# Substitutions in a minibinder against a putative quinol monooxygenase

The target is a putative quinol monooxygenase from Solirubrobacterales.

Target sequence: MTPSAQVVVTAIVNVKPEARDEALAALTTGIEGTHGEEGCIAYALHEDTNQPARFVIVEKWATQAALEAHGQADHLKAMFAVVGPLLTEPPTIVFTQPLPVGDEDKSTI

Starting minibinder sequence: SEHERRLEELKRFIEERIEAYVANPDESPQAFLRRLYREIKARFPDLPAEAMYLLYKASLEIPRRLQAERRRRAAR

In silico complex, binder last:
């Protein structure tokens, strides 16, 4: 894509309900590291209002390379050392690009 | 160590299955990863953290590998 296209990612992270608080603490630490990464424009944690411990992360990265470096980061590995056993399934990762339709003010994040 | 041996075995197990999937993608990447996860749990119950991290990395890699395979086939 031209120019270097931003990458928008939605990640769904399903945690065992009984481990919600432990996972949230580890996710918080990993996210603090992620916010310091080069090319991290946004990395925003959300929780499903109808399903506790179902987390949704909306991410915006300056380049594909920045996202790839994120996957190799030590703080991400450390986070998975704690969170990995607490997951009920692998994270679902959806890669998107904006489709700016309708009202410009309401069609981008 | 036995942990290191098992981890290398897990990495090989995953890579072999990603290669096969990319060569003949017969389901969505998410469905493939969920099926792979079940296989990993059965065969590597001793490596749950490593499995999740490796599957996360696979989820980042698979779209690019699928695109590269499509390009290779189009060039033949």
């Amino acid at each position: 894509m031209t120019p270097s296209a931003q990458v928008v990612v939605t990640a769904i992270v399903n945690v065992k309900p009984e481990a919600r608080d432990e996972a949230l603490a580890a996710l918080t630490t990993g996210i603090e590291g992620t916010h310091g990464e080069e090319g991290c424009i946004a990395y925003a944690l959300h929780e499903d209002t109808n399903q506790p411990a179902r987390f949704v992360i909306v991410e915006k990265w300056a380049t594909q390379a920045a996202l790839e470096a994120h996957g190799q980061a030590d703080h991400l590995k450390a986070m998975f050392a704690v969170v990995g056993p607490l997951l009920t399934e692998p994270p679902t990762i959806v890669f998107t690009q904006p489709l700016p339709v309708g009202d410009e003010d309401k069609s981008t994040i | 160590s036995e942990h290191e041996r098992r981890l290398e075995e897990l990495k090989r197990f995953i890579e072999e299955r990603i290669e096969a999937y990319v060569a003949n993608p017969d389901e969505s990447p998410q469905a493939f990863l969920r099926r792979l996860y079940r296989e990993i749990k059965a065969r590597f119950p001793d490596l749950p953290a490593e499995a999740m991290y490796l599957l996360y990395k696979a989820s980042l890699e698979i779209p690019r590998r699928l695109q590269a395979e499509r390009r290779r086939r189009a060039a033949r």

All structures and outcomes here are computational predictions, not measurements, with binding judged from modelled interfaces.

## 1. Y37H and Y53H

The first mutant, Y37H with Y53H, was strongly favored by the calculation over the starting design. In binder helix 2, H37 kept the tyrosine's contact with target P90 but not with E89. In helix 3, H53 preserved a hydrogen bond to the target's G71 backbone and contacts with K77 and F80.

Binder K57 now lay against target G71 and Q72, while binder L60 left target F95 and formed a backbone hydrogen bond to Q64. Smaller rings may have let the binder settle more closely, though neither substitution could be credited alone. This mutant became the baseline.

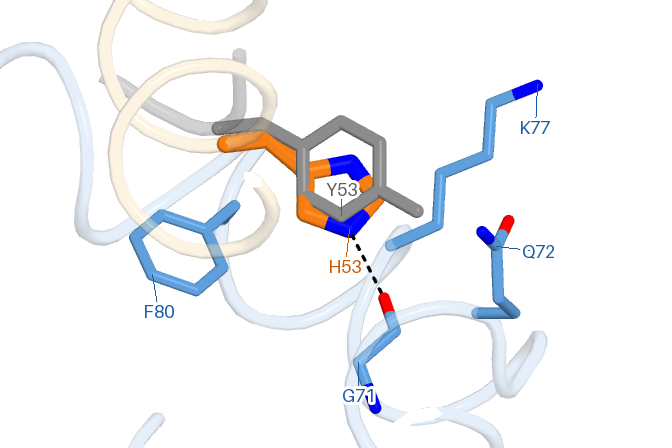
Y53H beside target G71, Q72, K77 and F80, with the old side chain gray, the new one orange and target residues blue. Only one of the repeated predictions is pictured each time, with dashes for its possible hydrogen bonds; a bond that most other predictions lack is treated as absent in the text.

## 2. L60M

L60M, in helix 3, was predicted to be very harmful. Leucine had touched target L67 and I93 while bonding to Q64 through its backbone. Methionine kept only L67 and reached G71 and F95 instead, and binder H53 and K57 lost their interactions with target G71. Both side chains are hydrophobic, so leucine's branched shape probably mattered. The baseline kept L60.

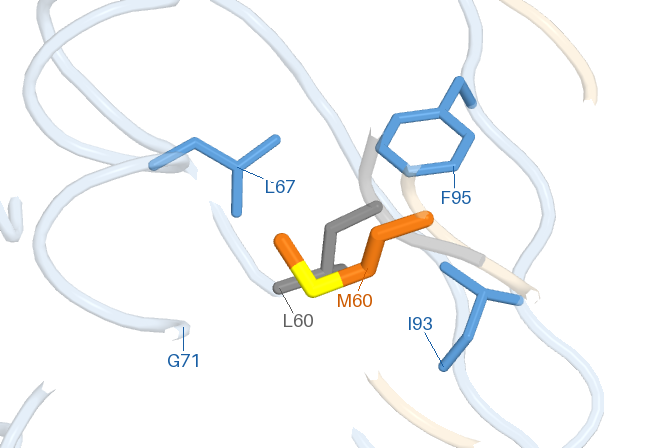
L60M with target L67, G71, I93 and F95.

## 3. E4D

The calculation was indifferent to E4D. Neither residue at this helix 1 position made lasting contact with the target, so shortening the side chain while keeping its charge had little to disturb. It was not adopted.

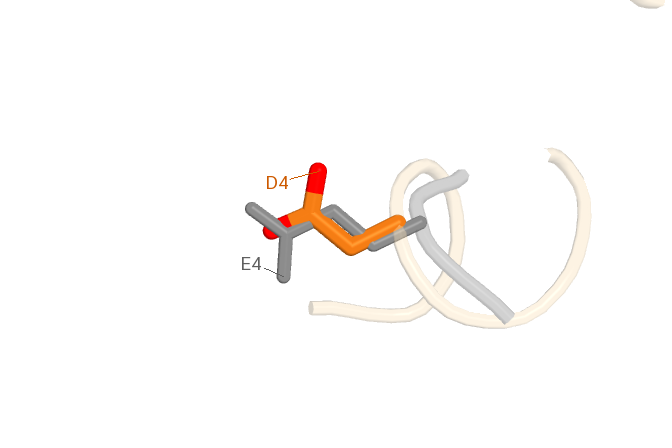
E4D, with no target residue near enough to be drawn.

## 4. P63Q

P63Q was heavily disfavored by the calculation. Glutamine still touched target F95, as proline had, but binder L60 lost target Q64 and I93 and moved against F95, and binder K57 lost target Q72. Proline is usually awkward within a helix, yet here it may have shaped helix 3 to position its neighbors. It stayed in place.

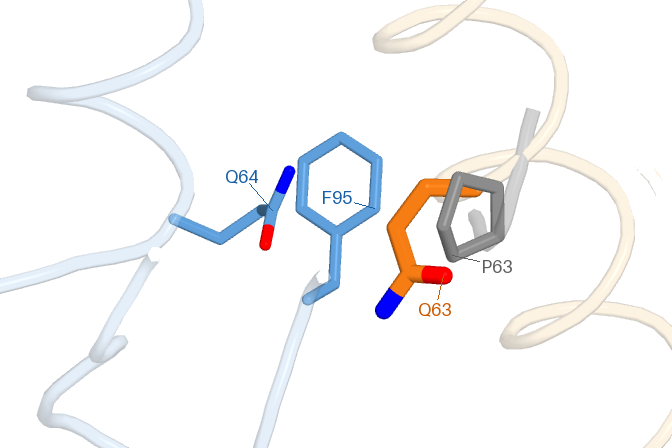
P63Q with target Q64 and F95.

## 5. L60D and E61V

Combining L60D with E61V was predicted to do serious harm. The model could not place this mutant reliably, so its contacts were unknown. Valine removed a possible repulsion between binder E61 and target E68, but aspartate put a charge where leucine had met the target's hydrophobic L67 and I93. That charge was a plausible cause, although the effects could not be separated. The baseline stood.

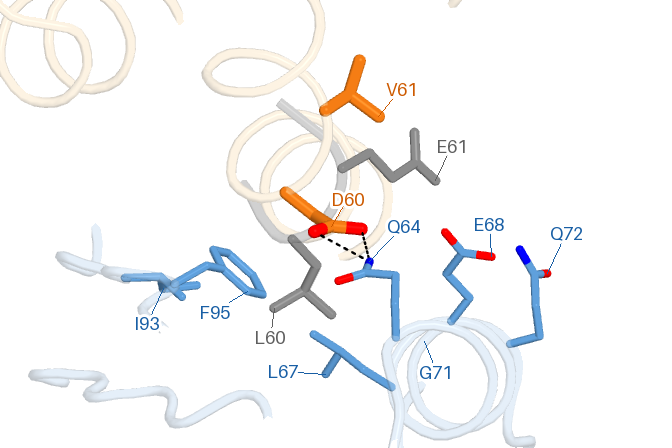
L60D and E61V with target Q64, L67, E68, I93 and F95.

## 6. K57L and R64K

The calculation strongly disfavored K57L with R64K, both in helix 3. L57 kept target G71 but lost the polar Q72, a more natural neighbor for lysine. K64 preserved the salt bridge to target E68 without arginine's additional packing. Farther away, binder R34 and M52 both lost target E89, and a few new contacts elsewhere apparently did not compensate. Neither substitution was kept.

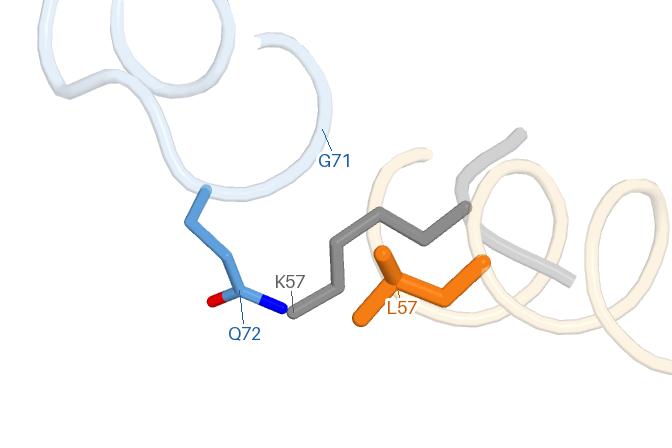
K57L with target G71 and Q72.

## 7. R34K and K57F

R34K together with K57F was also predicted to be very harmful, and no dependable complex emerged. In the baseline, R34 in helix 2 formed a salt bridge with target E89, and K57 lay along target G71 and Q72. Lysine might have lacked arginine's reach, or a rigid phenyl ring might have fitted poorly at position 57. Both were discarded.

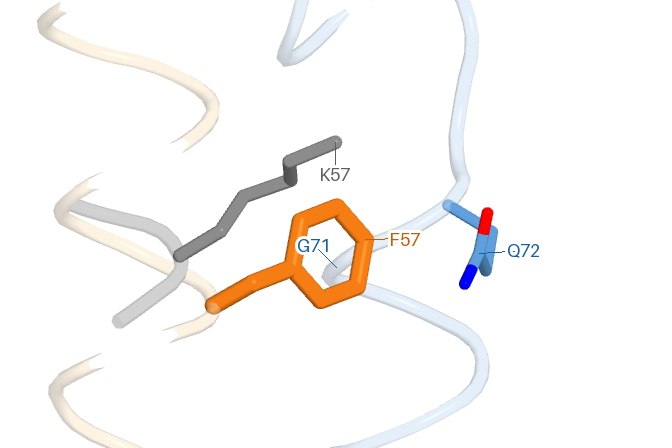
K57F with target G71 and Q72.

## 8. L60E

On its own, L60E was sharply disfavored by the calculation, which found no convincing placement for the binder. Glutamate replaced the leucine between target L67 and I93, where a carboxylate would be costly to shield from water, and target E68 was nearby. Together with L60M, this suggested a need for both nonpolar character and a particular shape. Leucine remained.

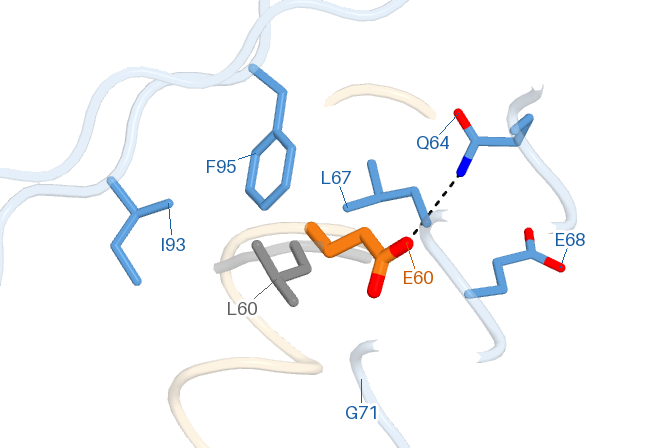
L60E with target Q64, L67, E68, I93 and F95.

## 9. R34Q and H53I

A large loss of binding was predicted for R34Q with H53I. Its binding arrangement was too uncertain to read. Neutral glutamine could not reproduce the salt bridge to target E89, and isoleucine's side chain could not replace histidine's hydrogen bond to the target's G71 backbone. Either loss might have been responsible, and the baseline was unchanged.

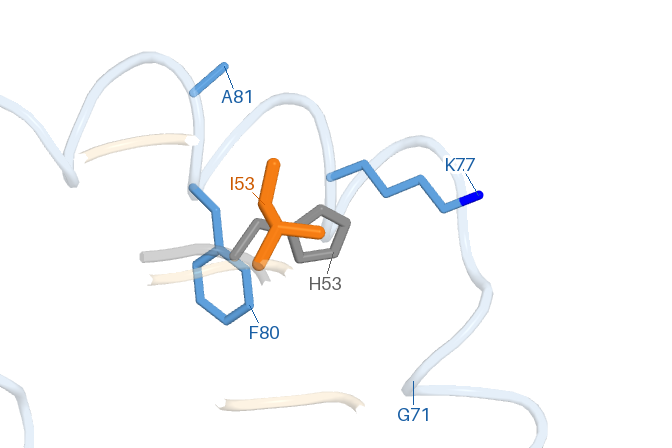
H53I with target G71, K77, F80 and A81.

## 10. M52H and R64N

The M52H and R64N mutant was strongly disfavored, and the model settled on no trustworthy complex. In helix 3, flexible M52 had filled a largely nonpolar site formed by target F80, G84, L87, E89 and P90, which a polar ring might suit poorly. Asparagine also removed the charge that had paired binder R64 with target E68. Neither was carried forward.

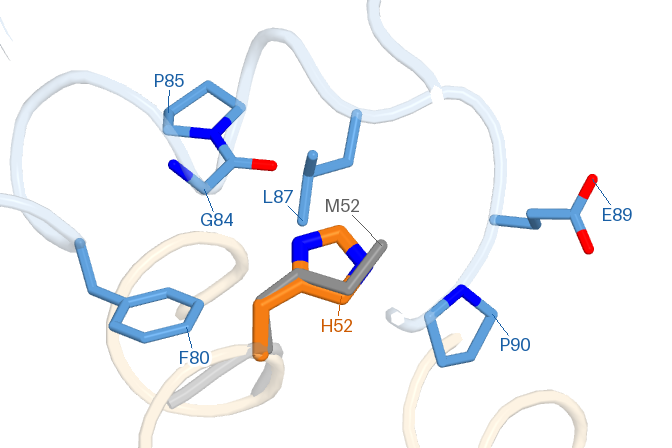
M52H with target F80, G84, L87, E89 and P90.

## 11. M52G and L60R

M52G paired with L60R was predicted to be highly harmful. Lacking a side chain, G52 only grazed target F80 and G84. R60 hydrogen-bonded to the target's L67 backbone and touched G71, I93 and F95, but lost the bond to Q64. Binder helix 2 gained contacts with target P90, while binder H53 lost target G71 and F80. The new interactions seemed a poor exchange for the old ones, and the baseline was retained.

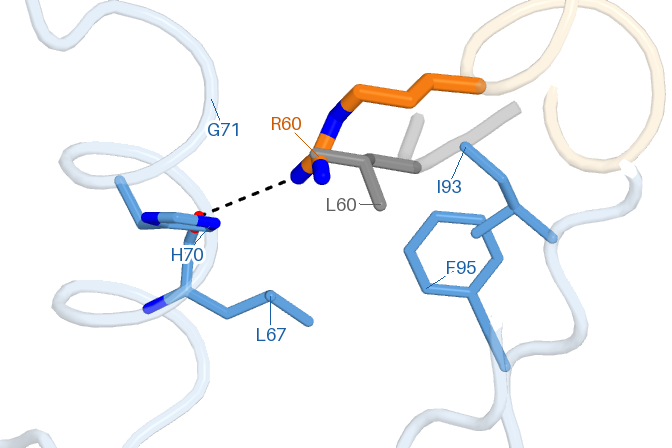
L60R with target L67, H70, G71, I93 and F95.

## 12. S59A

S59A was predicted to be harmless, though it brought no clear benefit. Alanine touched target I93 just as serine had, and binder M52 added a contact with target P91. The hydroxyl at this helix 3 position therefore appeared dispensable. The baseline kept serine.

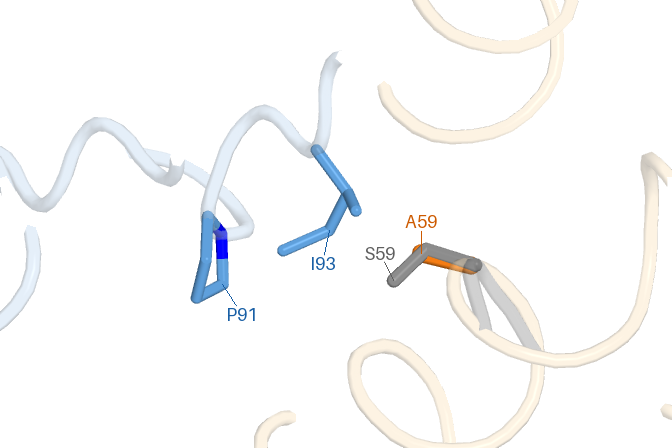
S59A with target P91 and I93.

## 13. M52Y and L55Y

The calculation weighed heavily against M52Y with L55Y. Y52 kept target F80, G84 and L87 but lost E89 and P90. One turn along helix 3, Y55 exchanged leucine's contact with target P90 for packing and a hydrogen bond to the backbone at P91. Binder H53 again lost target G71 and F80, and binder A49 lost target P85. The bulky rings may have displaced the helix, and neither was adopted.

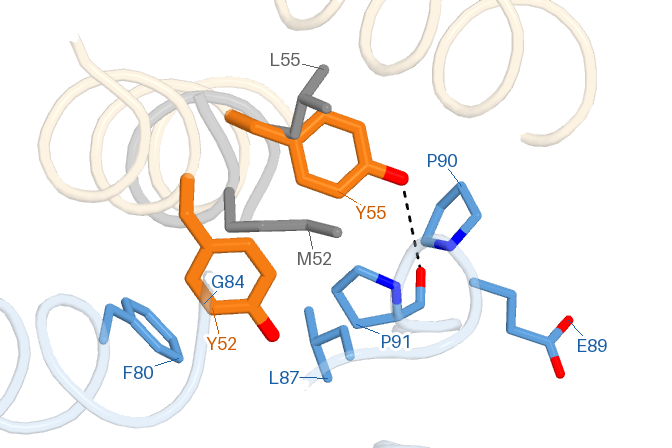
M52Y and L55Y with target F80, G84, L87, E89, P90 and P91.

## 14. Y56L

Y56L was predicted to be severely harmful, leaving the binder's position unresolved. From the middle of helix 3, tyrosine had hydrogen-bonded to target H70 and nestled among L76, F80, P91 and I93. Leucine offered neither the hydroxyl nor the broad ring, so the loss could have reflected bonding, filling or both. Y56 was kept.

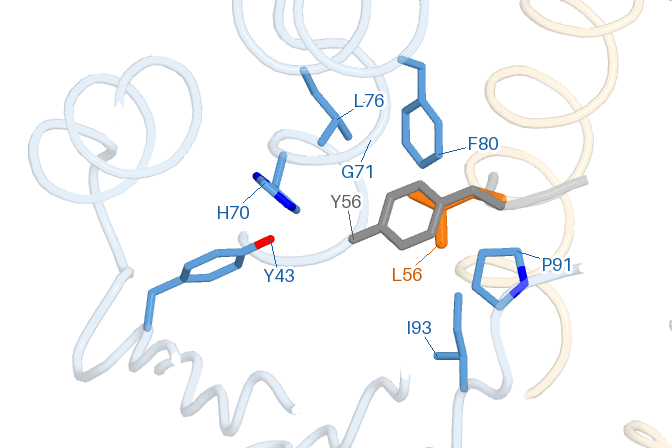
Y56L with target H70, L76, F80, P91 and I93.

## 15. L33I

L33I, in helix 2, was predicted to be clearly helpful. Leucine had only brushed target P90, whereas isoleucine rested firmly against it. The two are the same size, but isoleucine branches nearer the backbone, which probably presented its nonpolar surface better to the proline ring. This mutant became the new baseline.

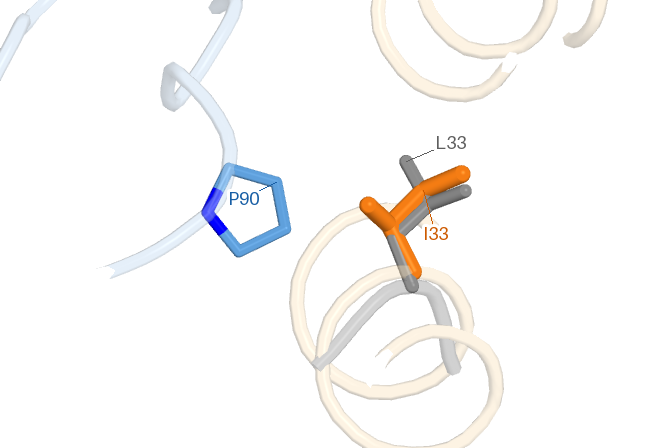
L33I with target P90.

## 16. A49R

A49R, near the start of helix 3, was plainly disfavored by the calculation. Arginine kept alanine's contacts with target A81 and P85 and added a hydrogen bond to the A81 backbone, so the contacts did not explain the result. Confining a long, charged side chain against this small nonpolar patch may have cost more than the bond returned. Alanine stayed.

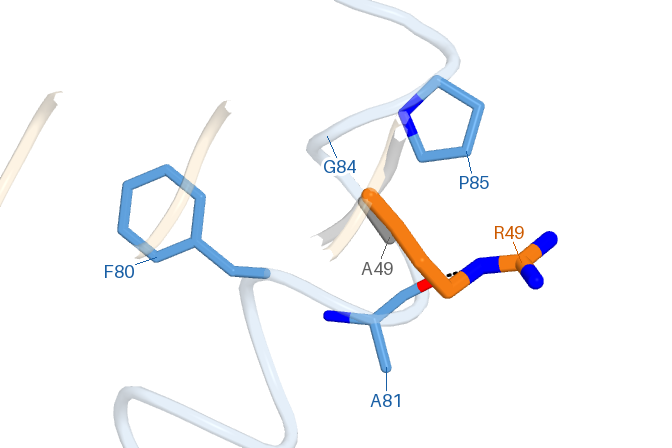
A49R with target F80, A81, G84 and P85.

## 17. S59R

S59R came out about neutral in the calculation. Arginine kept serine's contact with target I93, hydrogen-bonded to its backbone and reached F95. Binder Q30 gained interactions with target P91 and T92, and binder Y56 with target G71, but binder L55 lost target P90. As with S59A, the position seemed tolerant, and the baseline was left alone.

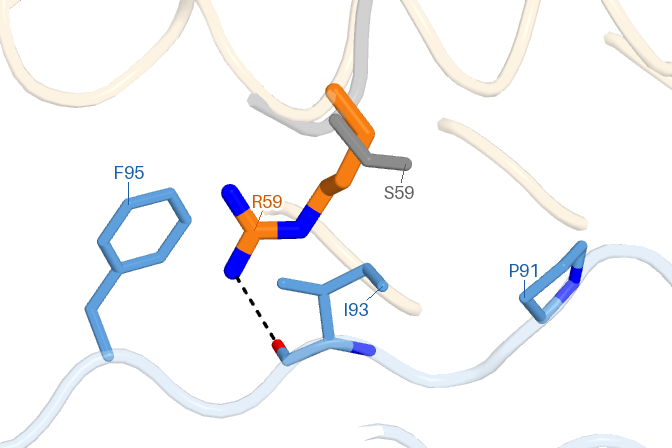
S59R with target P91, I93 and F95.

## The final design

The best design was mutant 15, carrying L33I, Y37H and Y53H. It was strongly favored over the starting design, and its interface was predicted with confidence.

Final sequence: SEHERRLEELKRFIEERIEAYVANPDESPQAFIRRLHREIKARFPDLPAEAMHLLYKASLEIPRRLQAERRRRAAR

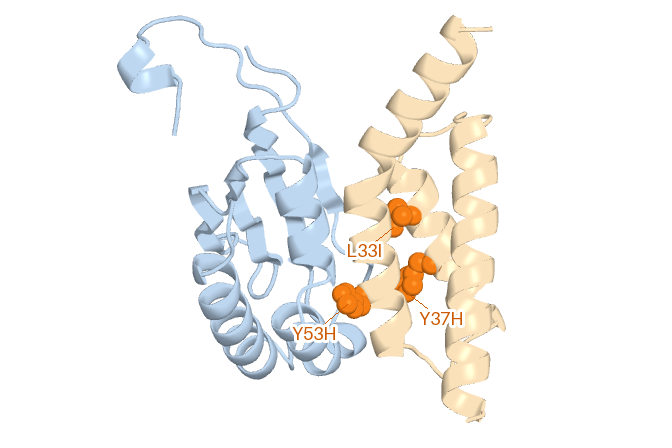
The final complex, with the target pale blue, the binder pale orange and the side chains changed from the start as orange spheres.

## What the predictions favor against this target

The predictions favor an interface carried by binder helix 3. Single substitutions support tyrosine at 56, bonding to target H70 amid hydrophobic residues; leucine at 60, against target L67 and I93; proline at 63, beside target F95; and alanine over arginine at 49, against target A81 and P85. In helix 2, isoleucine at 33 is preferred to leucine against target P90.

Paired substitutions give less certain support to flexible, nonpolar M52 near target F80, L55 beside target P90, K57 along target G71 and Q72, and R64 opposite target E68. Histidines at 37 and 53 are favored together, with H53 bonding to the target's G71 backbone. Binder R34 was replaced only in pairs, and its salt bridge was absent from the final model, so its role remains unclear. Binder position 59 tolerates both small and large side chains.

The calculations argue against acidic residues or methionine at binder position 60, leucine at 56, and probably bulky rings or glycine at 52. They also caution against chasing new hydrogen bonds, which were repeatedly gained here without any predicted improvement in binding.